# Mutating a nanobody against an HTH luxR-type domain

The target is an HTH luxR-type domain-containing protein from Cyanobacteriota.

Target sequence: MSTVGTPYLLVILEDRYQSTQNLAIAEVDKYRLTRREAEVWLLRRANYSRKDIAAELCISLDTVKKHLKNIHAKQEMTLYME

Starting nanobody, numbered sequentially along the chain: QVQLVESGGGLVQAGDSLRLSCAASGRNAVFRTSGWFRQAPGKERERVASIELIGQSTDYADSVKGRFTISRDNAKRTLYLQMNTLKPEDTAVYYCAAETFSGKEYWGQGTQVTVSS

A model of the two together, with the target as the first chain:
Amino acid sequence: MSTVGTPYLLVILEDRYQSTQNLAIAEVDKYRLTRREAEVWLLRRANYSRKDIAAELCISLDTVKKHLKNIHAKQEMTLYME
Amino acid sequence: QVQLVESGGGLVQAGDSLRLSCAASGRNAVFRTSGWFRQAPGKERERVASIELIGQSTDYADSVKGRFTISRDNAKRTLYLQMNTLKPEDTAVYYCAAETFSGKEYWGQGTQVTVSS
């Protein structure tokens, strides 16, 4: 993310920008996220704050935090098994 | 806020192909569902195809199955409709639409597709 300002950056950013969104979609399957966890994760990876996620999904901030905690636990379990 | 702009319409012959594009600009909203609708003269607007963000599942109207393919390029924030084997019955104004997780809907202004025999 620190290669800003070179001619090659545009090509790399286009590939990585597409990959970032597509990676988030793939992570839903990889971490076996529930439907609600997937919604939280896709918004988080799109740079929504926890408060903005709560507003978008009509859930409490505490519920968002709980989902993020569960997602991180599933990430850790997946990395352990690789 | 968010604007959707369709392009790629035009006049073609039966049997031809066209690809419609729908570019999203403005605020970087996340769309739960995106899709294409069409309205022929004197008819009600109908759903043509849709794609879900989670699971990437697609759904098509029976009249276009096997001929039309919806796809999305997340890096370009662009939705596509590939229309093959076009028929005069496909003549309509085609609209791009998208819905956020909060239920907000955004619609484009439409692009005309005319298929002559």

All structures and outcomes here are computed, so "better" and "poorer" describe predictions, not measured affinities.

1. L53V/S102Y is a far poorer predicted binder than the starting design, which remains the reference, the design to build on and beat. Originally, L53 in CDR2 rests against target I25 and L42, and S102 in CDR3 meets target E56. The variant cannot be placed reliably on the target, and neither mutation can be blamed alone.

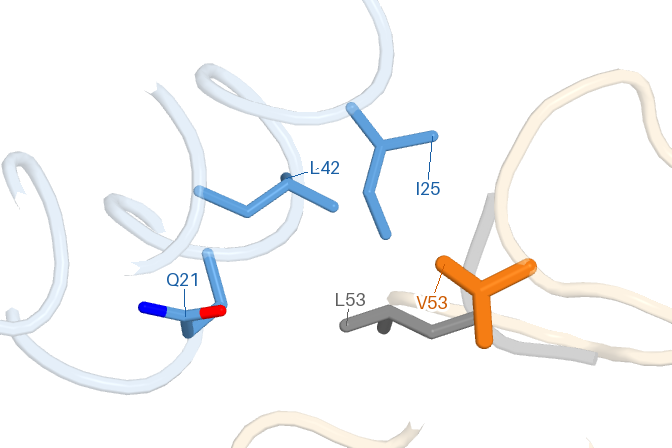
L53V near target Q21, I25 and L42, with the old side chain gray, the new one orange and target residues blue. Dashes in these pictures mark polar contacts in a single prediction; the description keeps to bonds found in a majority of the models.

2. R32K, in CDR1, leaves predicted binding about the same and is not kept. Arginine sits near the like-charged target R35, while lysine makes no steady contact. Easing that possible repulsion seems to matter little.

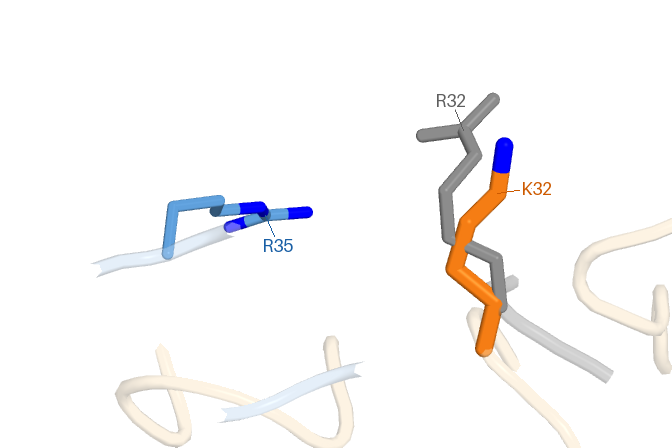
R32K beside target R35.

3. F101L, in CDR3, gives a poorer predicted binder. Phenylalanine touches target E39, L43, E56 and L57, and leucine keeps all but E56. Binder V30 also loses its packing with target Y48, and binder I54 with target E39, so the larger ring may help seat the other loops.

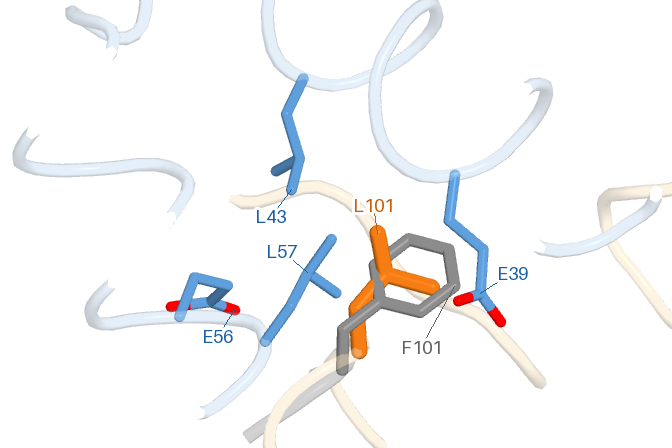
F101L among target E39, L43, E56 and L57.

4. A29V is a better predicted binder and becomes the reference. This CDR1 position only grazes target Y48 with either side chain, so its contacts do not explain the gain. Branched valine might steady the loop.

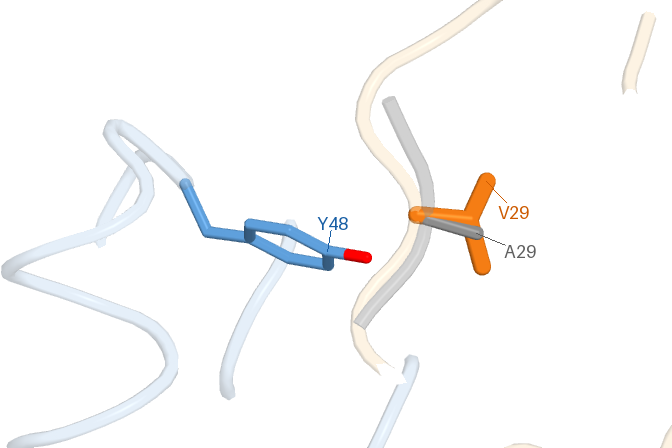
A29V beside target Y48.

5. With N28I/V30Y in CDR1, the nanobody is a much poorer predicted binder. In the reference, N28 lightly brushes target Y17, Q21 and Y48, while V30 nestles against target L43 and Y48 and hydrogen-bonds to Y48 through its backbone. The variant has no dependable pose. Tyrosine may crowd the site, but N28I could also contribute.

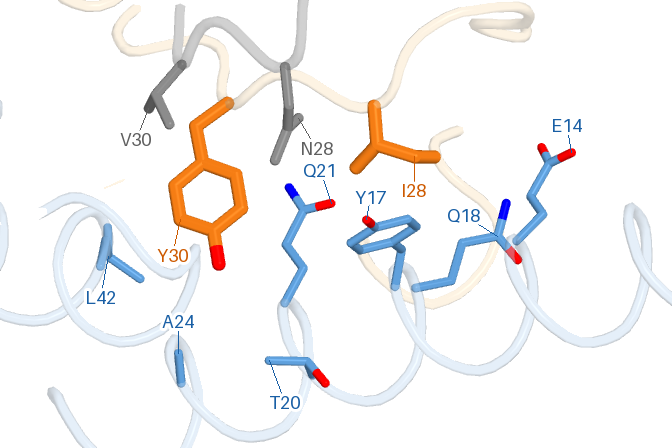
N28I/V30Y with target residues including Y17, Q18, Q21 and L42.

6. L53Q makes a comparable predicted binder, so the reference stands. Glutamine keeps leucine's contact with target L42, touches target I25 and hydrogen-bonds to target Q21. Nearby, binder V30 picks up target Q21, and binder F101 trades target L43 for L42. The new bond may only repay the cost of taking a polar group out of water.

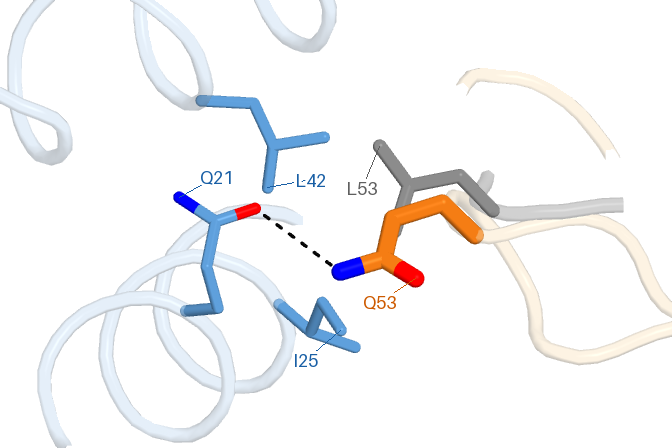
L53Q with target Q21, I25 and L42.

7. S102T yields a far poorer predicted binder. The reference serine lies against target E56, and their backbones share a hydrogen bond. With threonine, no convincing pose emerges. Its extra methyl group may hinder that close approach or alter the shape of CDR3.

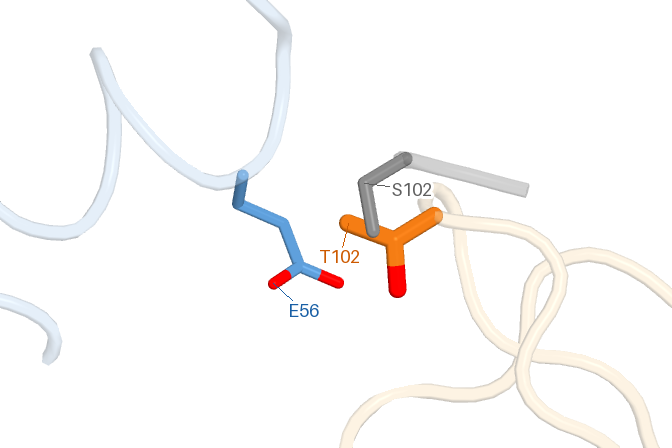
S102T beside target E56.

8. I54Y, in CDR2, is a much poorer predicted binder. Isoleucine fits against target A38, E39 and L42. Tyrosine keeps A38, leans on target R35 and hydrogen-bonds to its backbone, but gives up E39 and L42. The new bond apparently cannot replace the compact hydrophobic fit.

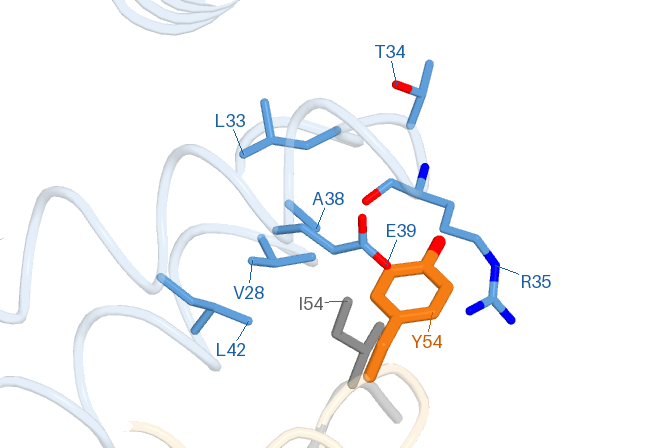
I54Y with target residues including R35, A38, E39 and L42.

9. V29F produces a far poorer predicted binder. Position 29 still only skims target Y48, but binder V30 loses both its packing and its hydrogen bond there, and binder S102 loses its backbone bond to target E56. A large ring here seems to disturb how other residues sit.

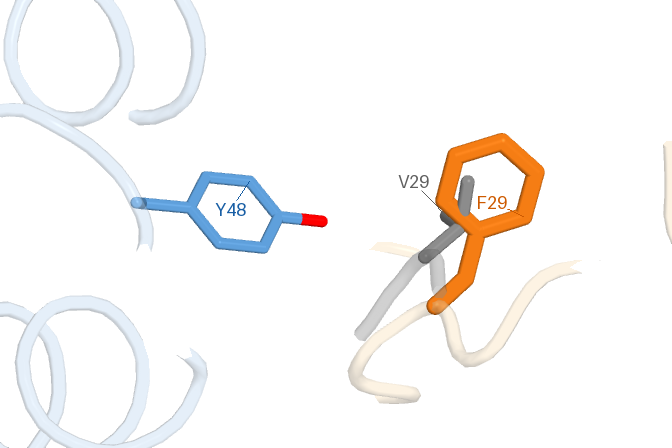
V29F beside target Y48.

10. The I54W variant is a much poorer predicted binder. Tryptophan touches target A38, E39 and L42 just as isoleucine does, and binder V30 even gains target L42, so the contacts do not account for the drop. Together with I54Y, it suggests that this spot suits large aromatics badly.

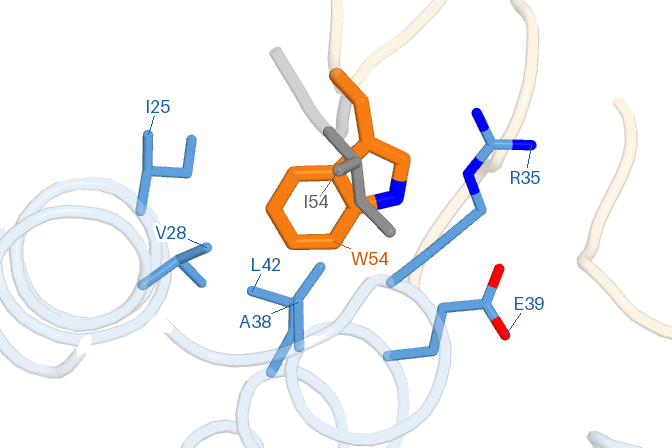
I54W with target residues including A38, E39 and L42.

11. V30K makes the nanobody a far poorer predicted binder. Valine's fit against target L43 and Y48 gives way to a complex with no reliable arrangement. A long, charged side chain is probably costly to bury against this largely hydrophobic patch.

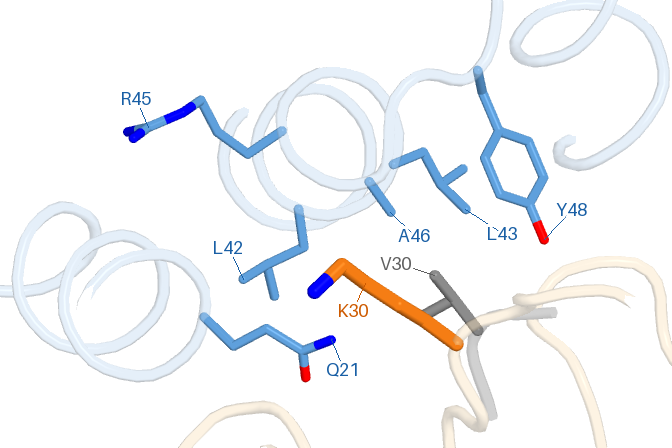
V30K laid onto the earlier design's pose, near target L42, L43, A46 and Y48.

12. R32K/T100R is a better predicted binder, and both mutations join A29V in the reference. Position 32 has no steady contact before or after. In CDR3, T100 hardly reaches target E56, whereas arginine lies against it and forms a salt bridge, although binder F101 loses its own E56 contact. Since R32K alone changed little in variant 2, the new charge pair is the likely source of the gain.

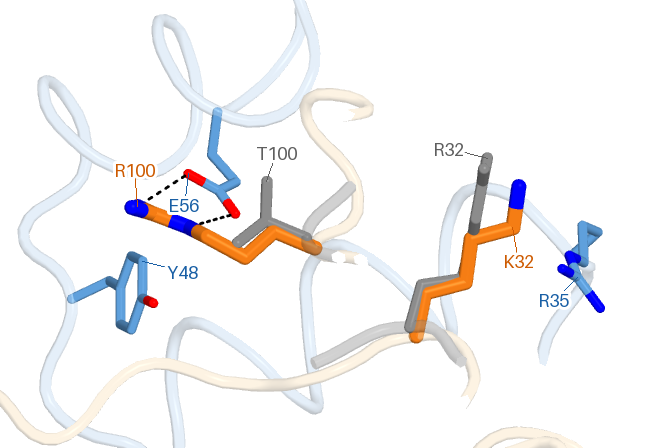
R32K/T100R with target R35, Y48 and E56.

13. V30D/R100Y gives a much poorer predicted binder, with no trustworthy pose. Aspartate brings a charge where valine met target L43 and Y48, and tyrosine removes the charge that paired with target E56. Either change, or both, could be responsible.

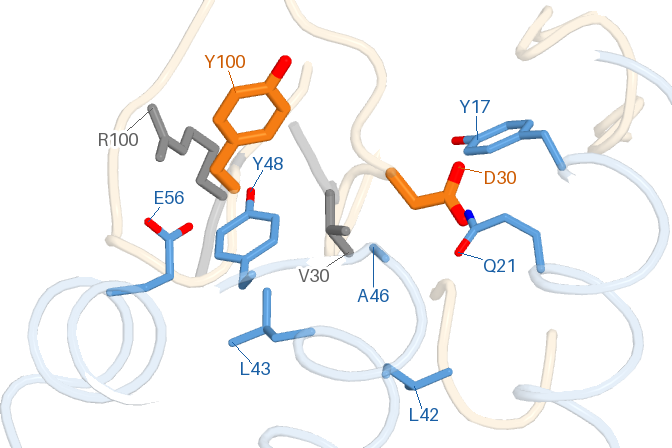
V30D/R100Y laid onto the earlier design's pose, near target L43, Y48 and E56.

14. L53W is a far poorer predicted binder. Tryptophan keeps leucine's contacts with target I25 and L42 and adds Q21, but the pose shifts. Binder V30 gains target L42 while losing its packing and hydrogen bond with target Y48, and binder Q56 leaves target I25. A new salt bridge from binder E52 to target R35 does not compensate, suggesting that the bulky ring displaces a better arrangement.

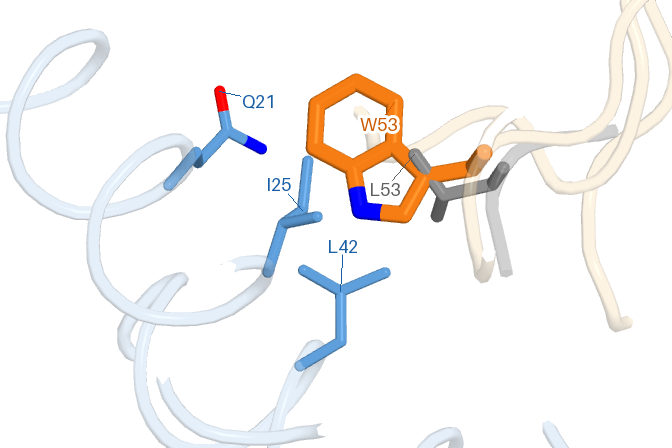
L53W with target Q21, I25 and L42.

15. Combining V29I/S102Y yields a much poorer predicted binder. Position 29 stays at the fringe of target Y48. Tyrosine at 102 touches target C58 in place of serine's packing and backbone bond with target E56, though binder F101 regains E56. The lost bond is a plausible cause, but V29I may share the blame.

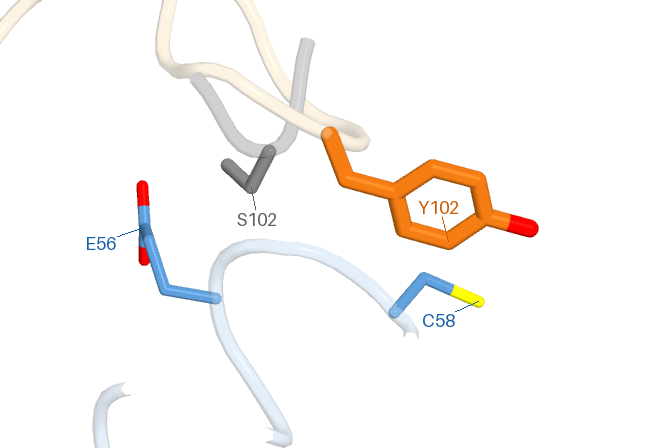
S102Y near target E56 and C58.

16. L53V alone leaves predicted binding essentially unchanged and is not adopted. Like leucine, valine reaches target I25 and L42, although binder V30 loses its packing with target Y48. This tolerance points to S102Y as the likelier problem in variant 1, though the reference has since changed.

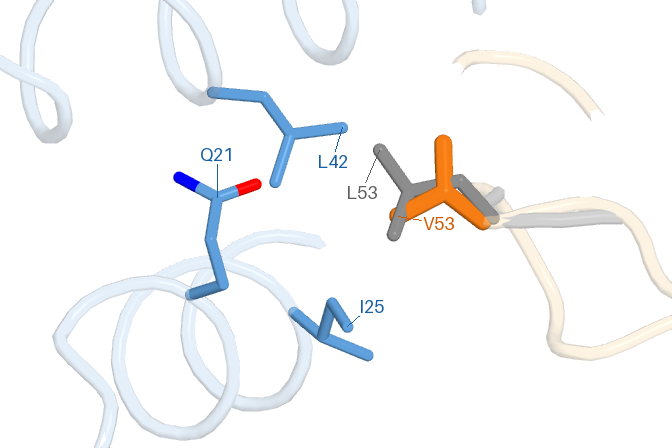
L53V with target Q21, I25 and L42.

17. F101L, now alongside R100, is again a poorer predicted binder. Leucine retains the contacts with target E39, L43 and L57. The losses lie elsewhere: binder V30 no longer packs against target Y48, nor binder R100 against target E56, and binder S102 loses its backbone bond. Once more, the ring appears to support the wider interface.

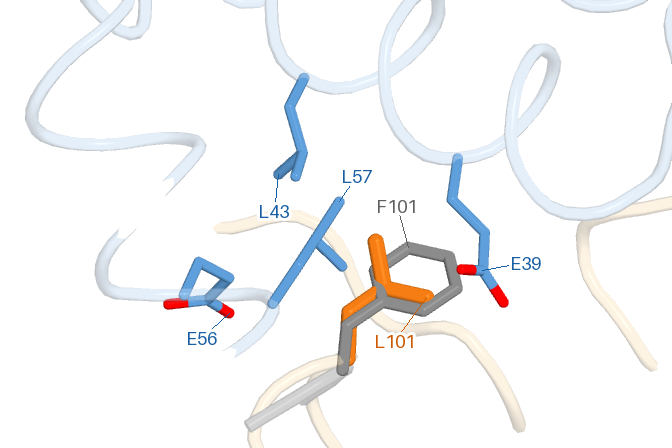
F101L among target E39, L43, E56 and L57.

The best design overall is variant 12, carrying A29V/R32K/T100R. It is a far better predicted binder than the start, with a moderately confident modelled interface.

Final sequence: QVQLVESGGGLVQAGDSLRLSCAASGRNVVFKTSGWFRQAPGKERERVASIELIGQSTDYADSVKGRFTISRDNAKRTLYLQMNTLKPEDTAVYYCAAERFSGKEYWGQGTQVTVSS

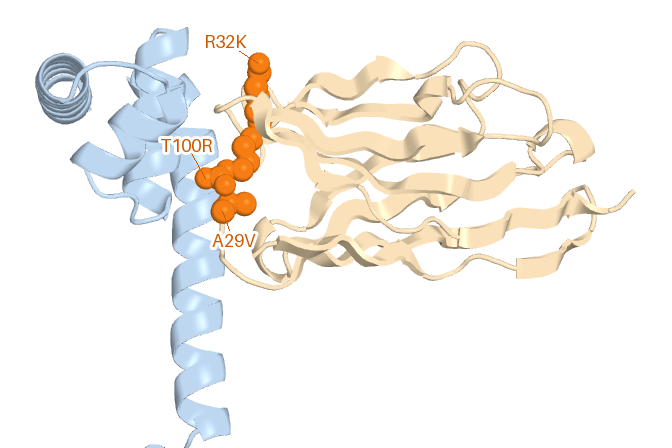
The final complex, with the target pale blue, the binder pale orange and the A29V/R32K/T100R side chains as orange spheres.

The predictions favor compact hydrophobic side chains against this target's helices and the loop residue Y48. Binder V30 covers target L43 and Y48, and binder I54 sits among target R35, A38, E39 and L42. At binder position 101, facing target E39, L43 and L57, phenylalanine is preferred to leucine. Position 53, against target I25 and L42, accepts leucine, valine or glutamine. Binder Q56, N74 and A75 add contacts along the target's Q18 to I25 stretch, but their preferences are untested.

Around target E56, the predictions favor arginine at binder position 100 for a salt bridge and a small serine at 102 for a backbone hydrogen bond. At the interface's edge, valine at binder position 29 fares better than alanine or phenylalanine. The predictions argue against lysine at 30, tryptophan at 53, large aromatics at 54, and threonine or probably tyrosine at 102. An added hydrogen bond or salt bridge is not expected to help when it costs the existing fit.